Nanobody edits against an MTH1187 family thiamine-binding protein

The surface this nanobody covers runs across a set of strands, their neighbouring loops and part of a helix. The target is an MTH1187 family thiamine-binding protein from a Gemmatimonadota bacterium. All structures and outcomes here come from computation, not from experiment.

Target sequence: MLFNVTMIPIGAGDNLTEPIAAVVRRIADSGLSYQLTGTSTLIEGEWREVMPLLEACVNELAERHPRVYASITIDHHPGKTDRIREAVQNVEEALGREVRTEP

Starting nanobody: EVQLAESGGGLVEPGGSLRLSCAASGRIFRIYMMGWGRQAPGKQRELVATIFFDGRLDYVDSVKGRFTISRDNAKNTVYLQMNSLKPEDTAVYYCNAIYRTVDGDYYESWGQGTQVTVSS

Modelled complex:
């Protein structure tokens, strides 16, 4: 599943860069495949892996902010899930050997 | 620096209408949220109407059906159409925004406020 995530902490301060960086750090430390975009964070993983992580991120922001607005969209495409790994695995099958992937 | 410029406040009779506007200007990369808060004398400031980057609108119950938030993305401007005004709506109304600057930082900002007075 591909998750497109935006989290907006509301109501407690003027500088939000540190709280947002802390959430990004938690995502990075999860070991899940992710990519920061200019507007959101993409996370690839299974529902049972990603949703508890997102809950933890919301709860962390909510410790210091009275309101958190989160937008989550999910692109689940059977046969196209794990698209980065699928592309690597297709090359490995063609070459007959394991290919290293970057995180 | 990002600036929020409010206008449109004033004195109005009960049942009347006002339209507030707020323009965001400066080195903005992206606006995630714009909205309106209000603070009545002796009360805490409360957000009453919000528009998010994905088009979702949110209102407190006390203004639903009477207030309408809208935006012009080309101008980074948010509007609050206030209809059927009541004496209880008397407050200073503040523009609110959550945004990312071109330098990559994130902020929540409030404007200076505009007075709305509904005569009883």
């Amino acid at each position: 599943m591909l998750f497109n995530v935006t989290m907006i902490p509301i109501g407690a301060g003027d500088n939000l860069t540190e709280p947002i960086a802390a959430v990004v750090r938690r995502i990075a430390d999860s070991g899940l495949s992710y990519q920061l975009t200019g507007t959101s964070t993409l996370i690839e993983g299974e529902w049972r892996e990603v949703m508890p992580l997102l809950e933890a991120c919301v709860n962390e922001l909510a410790e210091r902010h009275p309101r958190v607005y989160a937008s989550i969209t999910i692109d689940h495409h059977p046969g196209k899930t794990d698209r980065i790994r699928e592309a690597v695995q297709n090359v490995e099958e063609a070459l007959g050997r394991e290919v290293r992937t970057e995180p | 620096e990002v600036q929020l410029a409010e206008s449109g406040g004033g004195l109005v009779e009960p049942g009347g209408s006002l339209r507030l506007s707020c323009a965001a200007s400066g080195r903005i990369f992206r606006i995630y949220m714009m909205g309106w808060g209000r603070q009545a004398p002796g009360k805490q400031r409360e957000l009453v109407a919000t528009i998010f980057f994905d088009g979702r609108l949110d209102y407190v119950d006390s203004v639903k059906g009477r207030f309408t938030i809208s935006r012009d993305n080309a101008k980074n401007t948010v509007y609050l159409q206030m209809n059927s005004l009541k004496p209880e709506d008397t407050a200073v109304y503040y523009c609110n925004a959550i945004y990312r600057t071109v330098d990559g930082d994130y902020y929540e900002s409030w404007g200076q406020g505009t007075q709305v007075t509904v005569s009883s």

Residues are numbered sequentially along each chain, with no antibody numbering scheme. At the start, the binder's CDR1 lies by target T6, I8, I10, G38 and T39. CDR2 covers strand residues T6, I8, I10, R67, Y69 and S71. CDR3 reaches I8, I10 and G38 and follows the G11 to N15 loop into the helix bearing L16, T17 and I20.

Every edit is to the binder. Each design is built on and compared with the reference, the best design so far, which is initially the starting nanobody.

1. Would the R56F design be predicted to bind less well than the reference? Result: No, it is predicted to bind better. In CDR2, both the old arginine and the new phenylalanine rest against target Y69. A rigid ring probably suits this aromatic neighbour better than a flexible, charged chain does. R56F joins the reference.

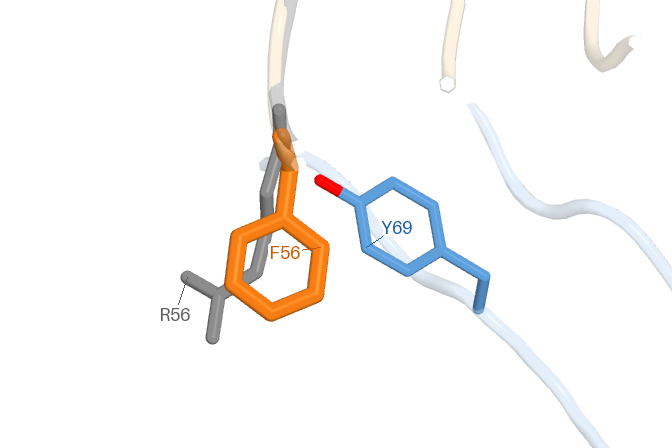
R56F beside target Y69, with the old side chain gray, the new one orange and the target blue. Dashes in these pictures mark polar contacts in a single prediction; the description keeps to bonds found in a majority of the models.

2. Does modelled binding get worse or better with F52N/D54N? Result: Far worse, most likely. In the reference, CDR2's F52 touches target I8, I10, R67 and Y69, while D54 hydrogen-bonds to target Y69 and S71. The edited binder cannot be placed reliably, so its contacts are unknown. Losing a large hydrophobic ring could be costly, as could losing a charged hydrogen-bond acceptor, but the two effects cannot be separated. The reference stays.

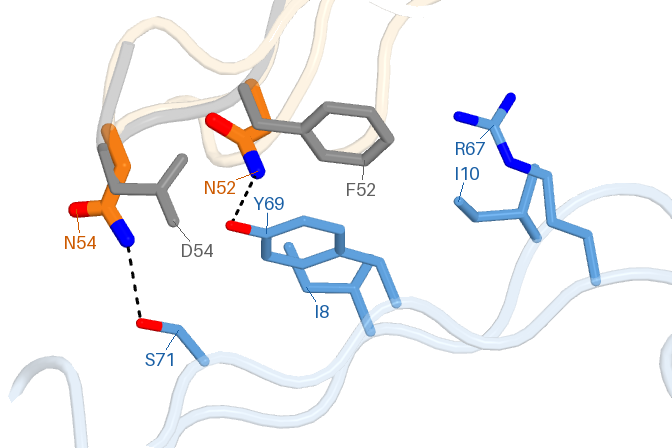
F52N/D54N with target I8, I10, R67, Y69 and S71.

3. Would one anticipate the modelled F53Y/Y107M design to bind less well than the reference? Result: Yes, weaker binding is predicted. In CDR2, tyrosine 53 adds a hydrogen bond to target T6 and still meets I8, but loses the contact with S71. In CDR3, methionine 107 touches target D14 and N15 as tyrosine did. Binder T50 gains a hydrogen bond to target R67, while binder D105 loses its bond to target T17. New hydrogen bonds evidently do not guarantee a gain. Neither edit is kept.

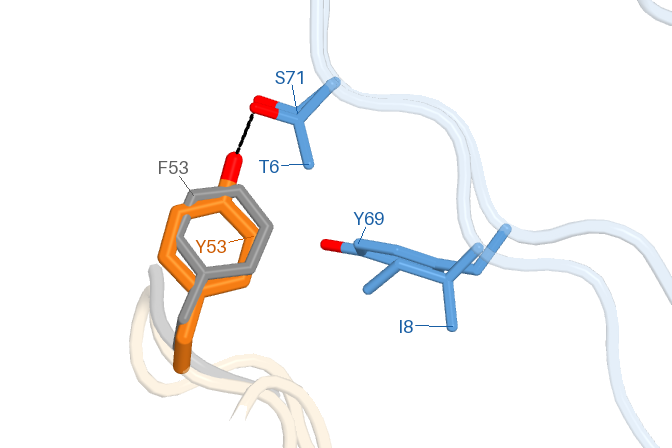
F53Y with target T6, I8, Y69 and S71.

4. Is R30F/Y107F predicted to strengthen or weaken binding? Result: It is predicted to strengthen it. Residue 30 in CDR1 still meets target T39, and residue 107 still meets target D14 and N15. Nearby, binder Y32 now leans on target T39 and hydrogen-bonds to its backbone. A ring at 30 may help seat CDR1 against this loop, although the credit belongs to the pair. Both edits enter the reference.

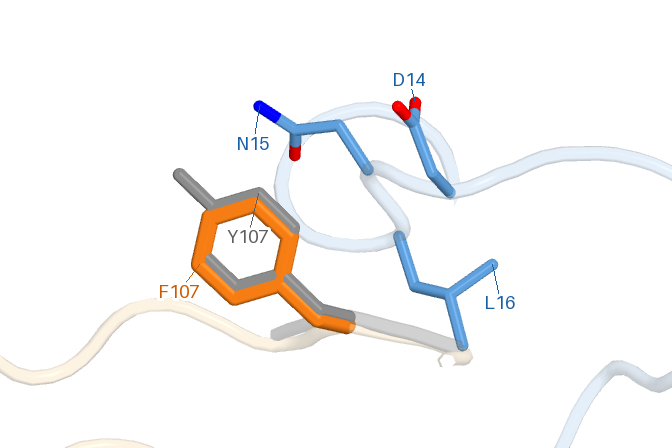
Y107F with target D14, N15 and L16.

5. Would F30P be expected to bind less well than the reference? Result: Yes, it is expected to bind far less well. Proline still touches target T39, but its neighbours suffer: binder F29 leaves target G38, and binder Y32 loses its hydrogen bond to the T39 backbone. Proline restricts the main chain and lacks an amide hydrogen, so it probably distorts CDR1. F30 stays.

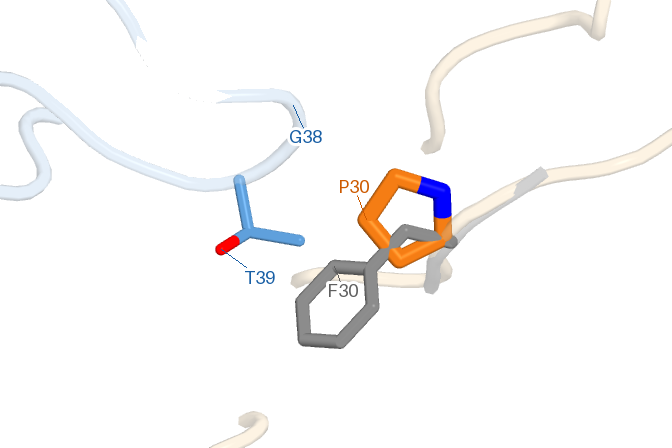
F30P with target G38 and T39.

6. Does computed binding get worse or better with Y32T/Y106F? Result: Worse, most likely. In CDR1, Y32 spans target T6, I8 and T39 and bonds to the T39 backbone, whereas the shorter threonine reaches only I8. In CDR3, phenylalanine 106 preserves the contacts with target L16, T17 and I20, including the main-chain hydrogen bonds. The contacts thus point to Y32T as the cause, though it is not tested alone. Both edits are dropped.

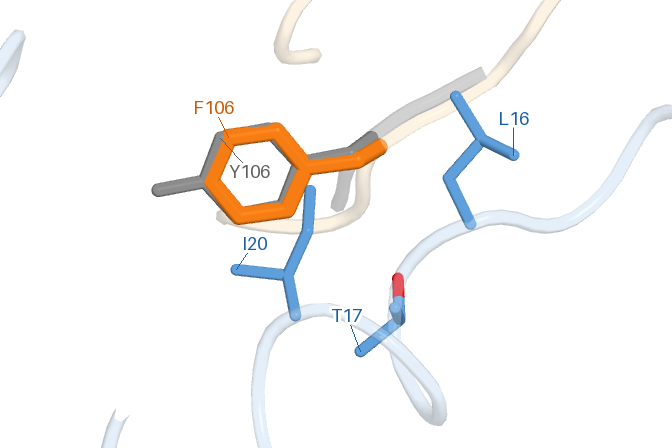
Y106F with target L16, T17 and I20.

7. Would one anticipate the modelled F52W/F56I design to bind less well than the reference? Result: Yes, poorer binding is expected. Tryptophan 52 keeps target I10 and Y69 but trades R67 for I8, and isoleucine 56 still touches target Y69. Meanwhile binder M33 loses target I10, and binder F53 loses target I8. The larger ring may crowd its neighbours, and the loss of the ring at 56 may also count. The reference is unchanged.

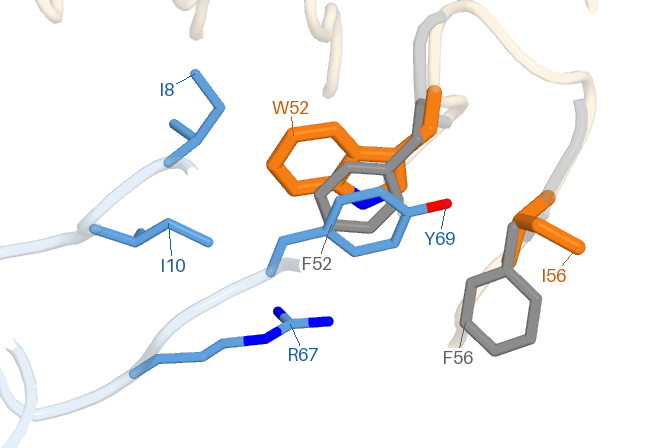
F52W/F56I with target I8, I10, R67 and Y69.

8. Is F53L/F107H predicted to strengthen or weaken binding? Result: It is predicted to weaken it. F53 covers target T6, I8 and S71, but leucine retains only T6. Histidine 107 replaces the phenyl ring's contacts with target D14 and N15 by a hydrogen bond to the D14 backbone. Both positions cover less of the target, which the new bond apparently does not offset. Neither edit carries forward.

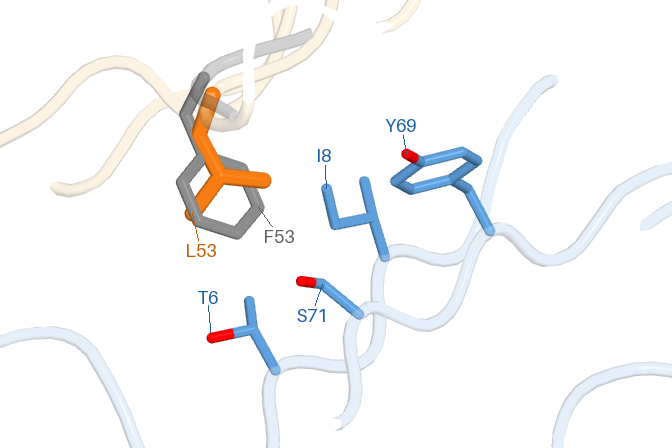
F53L with target T6, I8, Y69 and S71.

9. Would T50A/I98W be predicted to bind less well than the reference? Result: No, it is predicted to bind about as well. T50 in CDR2 only grazes target R67, and alanine makes no lasting contact. In CDR3, I98 meets target I8 and I10; tryptophan instead reaches I8, P9, L16 and I20 and hydrogen-bonds to the P9 backbone. Binder E108 picks up target I10 as binder M33 loses it. There seems to be room for bulk at 98, but the pair brings no net gain and is not kept.

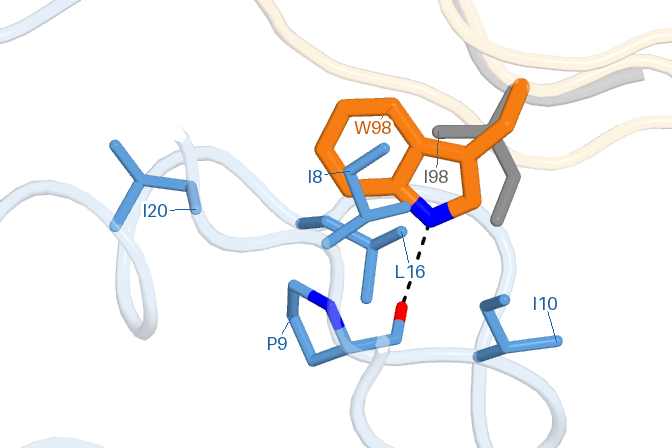
I98W with target I8, P9, I10, L16 and I20.

10. Does predicted binding get worse or better with R100K/E108H? Result: Better, most likely. Both edits lie in CDR3. Lysine 100 keeps arginine's hydrogen bond to the target G38 backbone. Histidine 108 keeps the main-chain bond with target D14 but gives up glutamate's bond to the G11 backbone, and binder I98 loses target I10. These contacts do not explain the gain; removing a negative charge near the acidic D14 is one possibility. Both edits join the reference.

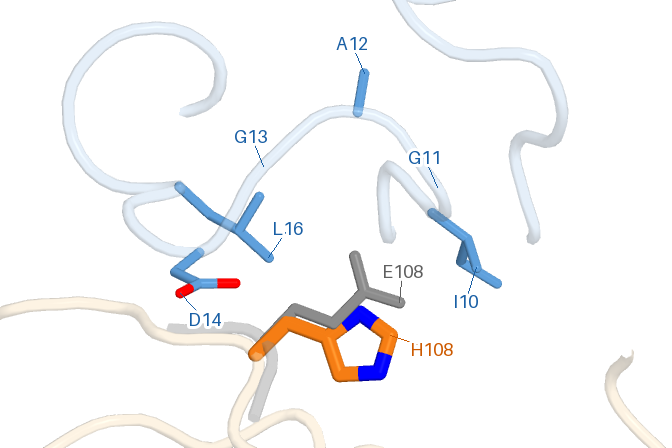
E108H with target I10, G11, A12, G13, D14 and L16.

11. Would one anticipate the modelled F107D design to bind less well than the reference? Result: Yes, weaker binding is predicted. F107 lies against target N15, while aspartate only brushes target D14, N15 and L16. The short side chain probably cannot replace the ring's surface, and its charge may be unwelcome beside D14. F107 stays.

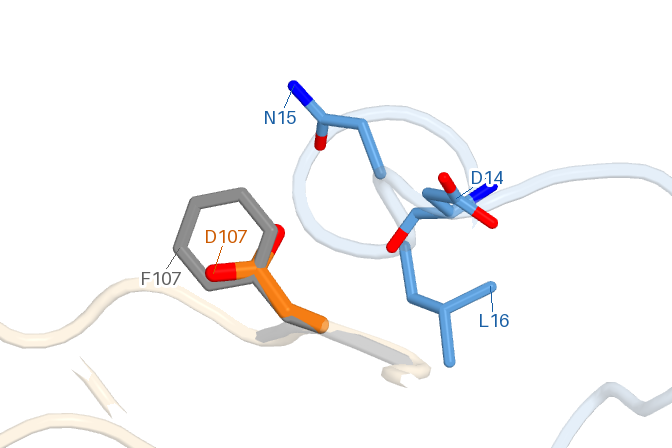
F107D with target D14, N15 and L16.

12. Is F30Q/Y106T predicted to strengthen or weaken binding? Result: It is predicted to weaken it. Glutamine 30 still touches target T39. Threonine 106 retains target L16 and I20 and adds a main-chain hydrogen bond with T17, but no longer nestles against that residue. Each edit replaces a broad ring with a smaller polar group, so reduced nonpolar coverage at either site could be responsible. Both are discarded.

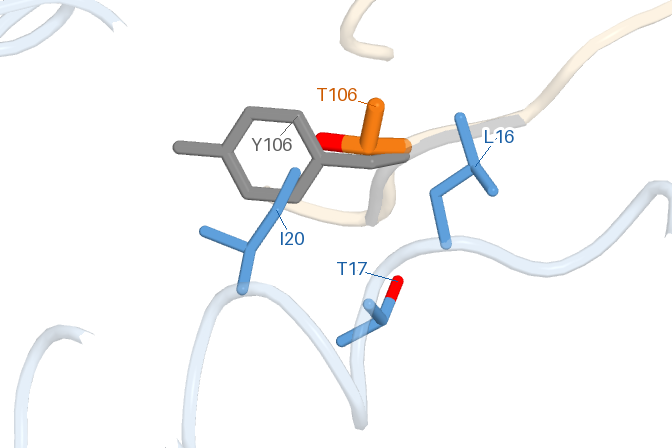
Y106T with target L16, T17 and I20.

13. Would D105N/F107Y be expected to bind less well than the reference? Result: No, it is expected to bind about as well. In CDR3, asparagine 105 hydrogen-bonds to target T17 just as aspartate does, and tyrosine 107 keeps a ring on target N15. Binder F52 loses touch with target R67. This suggests that the T17 bond needs no charge and that either ring can serve at 107. The reference remains as it is.

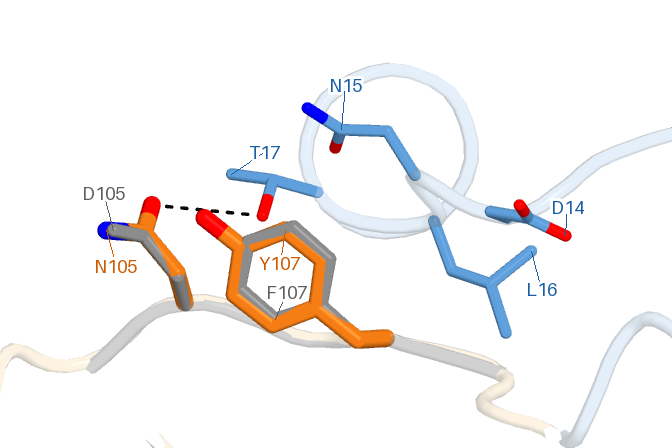
D105N/F107Y with target D14, N15, L16 and T17.

14. Does modelled binding get worse or better with F52W alone? Result: Far worse, most likely. Tryptophan again exchanges target R67 for I8, and binder M33 and F53 again lose target I10 and I8, respectively. Binder D54 also loses its hydrogen bond to target S71. This time the loss can be assigned to F52W, whose extra bulk probably displaces the surrounding side chains. F52 stays.

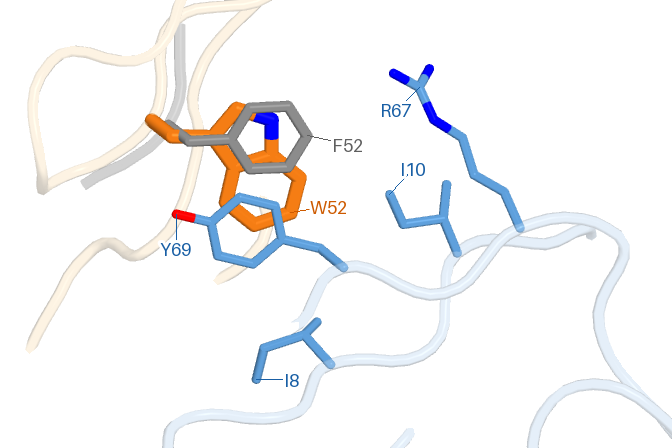
F52W with target I8, I10, R67 and Y69.

15. Would one anticipate the modelled F52I/F107R design to bind less well than the reference? Result: Yes, reduced binding is expected. Isoleucine 52 keeps target Y69 and gains I8 but gives up I10 and R67. Arginine 107 only skims target D14, N15 and L16, forming no salt bridge. Binder T50 and D58 make new contacts with target R67, and binder I98 regains target I10, but binder D54 loses its bond to target S71. The gains apparently cannot make up for the missing rings. Neither edit is retained.

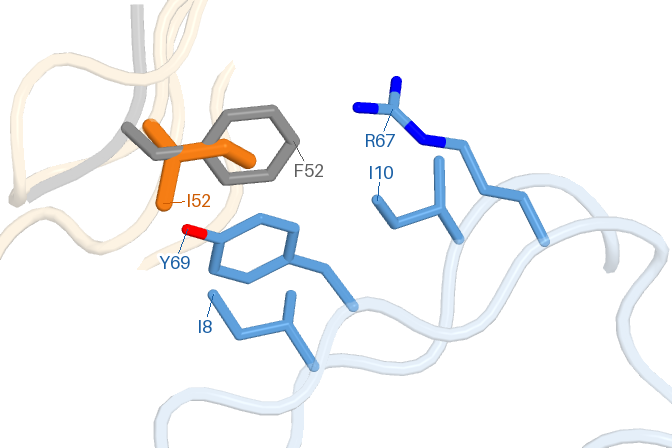
F52I with target I8, I10, R67 and Y69.

16. Is F30Y predicted to strengthen or weaken binding? Result: Neither; predicted binding stays about the same. Tyrosine sits against target T39 as phenylalanine does. The ring seems to be what matters, with the hydroxyl making little difference. The reference keeps F30.

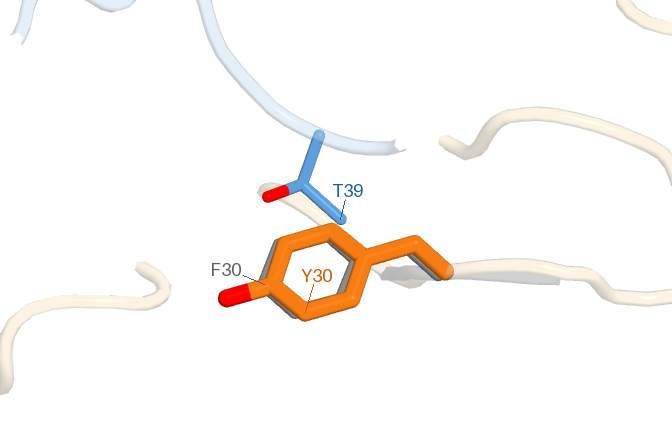
F30Y with target T39.

17. Would F30Q/K100S be predicted to bind less well than the reference? Result: Yes, it is predicted to bind less well. Glutamine 30 remains on target T39, but binder Y32 loses its hydrogen bond to that residue's backbone. Serine 100, probably too short, loses lysine's bond to the target G38 backbone. The modelled hold on this loop appears to loosen from both CDR1 and CDR3, and either edit could contribute. Both are dropped.

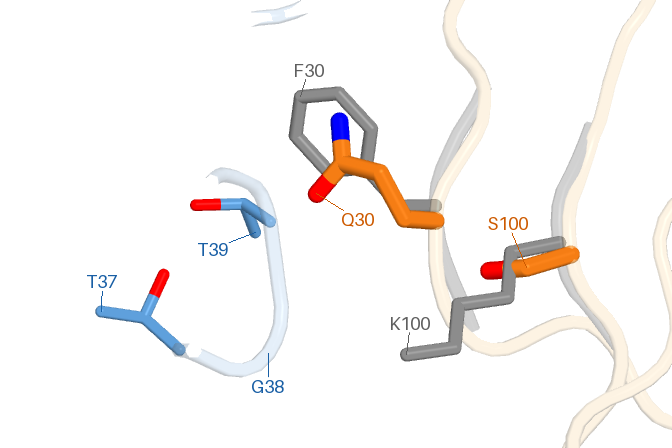
F30Q/K100S with target T37, G38 and T39.

18. Does computed binding get worse or better with D54P? Result: Worse, most likely. D54 lies against target Y69 and hydrogen-bonds to Y69 and S71, whereas proline has no polar side chain and hardly reaches either. Binder F53 gains a main-chain bond to target Y69 but leaves T6 and I8, and binder I98 replaces M33 on target I10. Proline probably reshapes CDR2 as well as removing the aspartate's bonds. D54 stays.

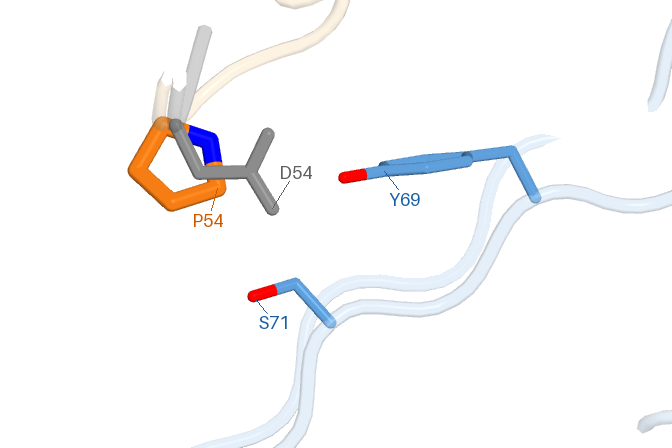
D54P with target Y69 and S71.

The best design overall is design 10, which carries R30F/R56F/R100K/Y107F/E108H. It is predicted to bind far better than the starting nanobody, and its interface is modelled with confidence.

Final nanobody: EVQLAESGGGLVEPGGSLRLSCAASGRIFFIYMMGWGRQAPGKQRELVATIFFDGFLDYVDSVKGRFTISRDNAKNTVYLQMNSLKPEDTAVYYCNAIYKTVDGDYFHSWGQGTQVTVSS

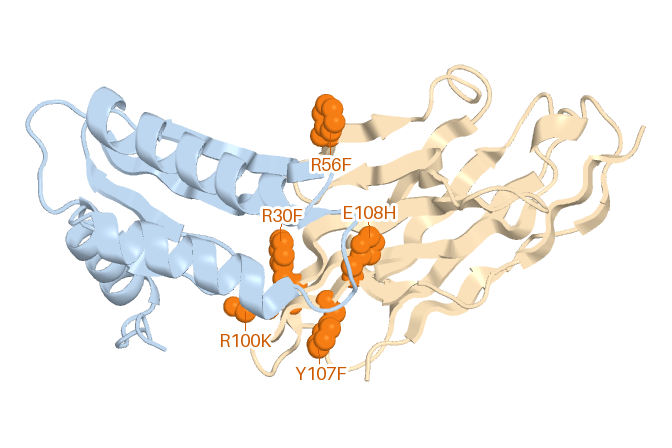
The final complex, with the target pale blue, the binder pale orange and the side chains that differ from the start as orange spheres.

On the target's strands, the predictions favor closely fitted aromatic side chains: binder F52 over I10, R67 and Y69, F53 over T6, I8 and S71, F56 on Y69, and Y32 reaching from T6 and I8 to T39. Binder M33 and I98 add hydrophobic cover on target I10, I8 and L16. Beside these, binder D54 hydrogen-bonds to target Y69 and S71, and D58, never edited, forms a salt bridge with target R67.

At the target's G38 and T39 loop, the predictions favor phenylalanine or tyrosine at binder 30 and a long hydrogen-bond donor at 100, where lysine arrives together with H108. Along target D14 to I20, they favor rings at binder 106 and 107, a hydrogen-bonding group at 105, and main-chain bonds from 106 and 108.

The clearest things to avoid, according to the predictions, are proline at binder 30 or 54, tryptophan at 52 and aspartate at 107. Shrinking the rings at 30, 32, 52, 53 or 106 also looks unfavorable, although, proline aside, that evidence comes from paired edits.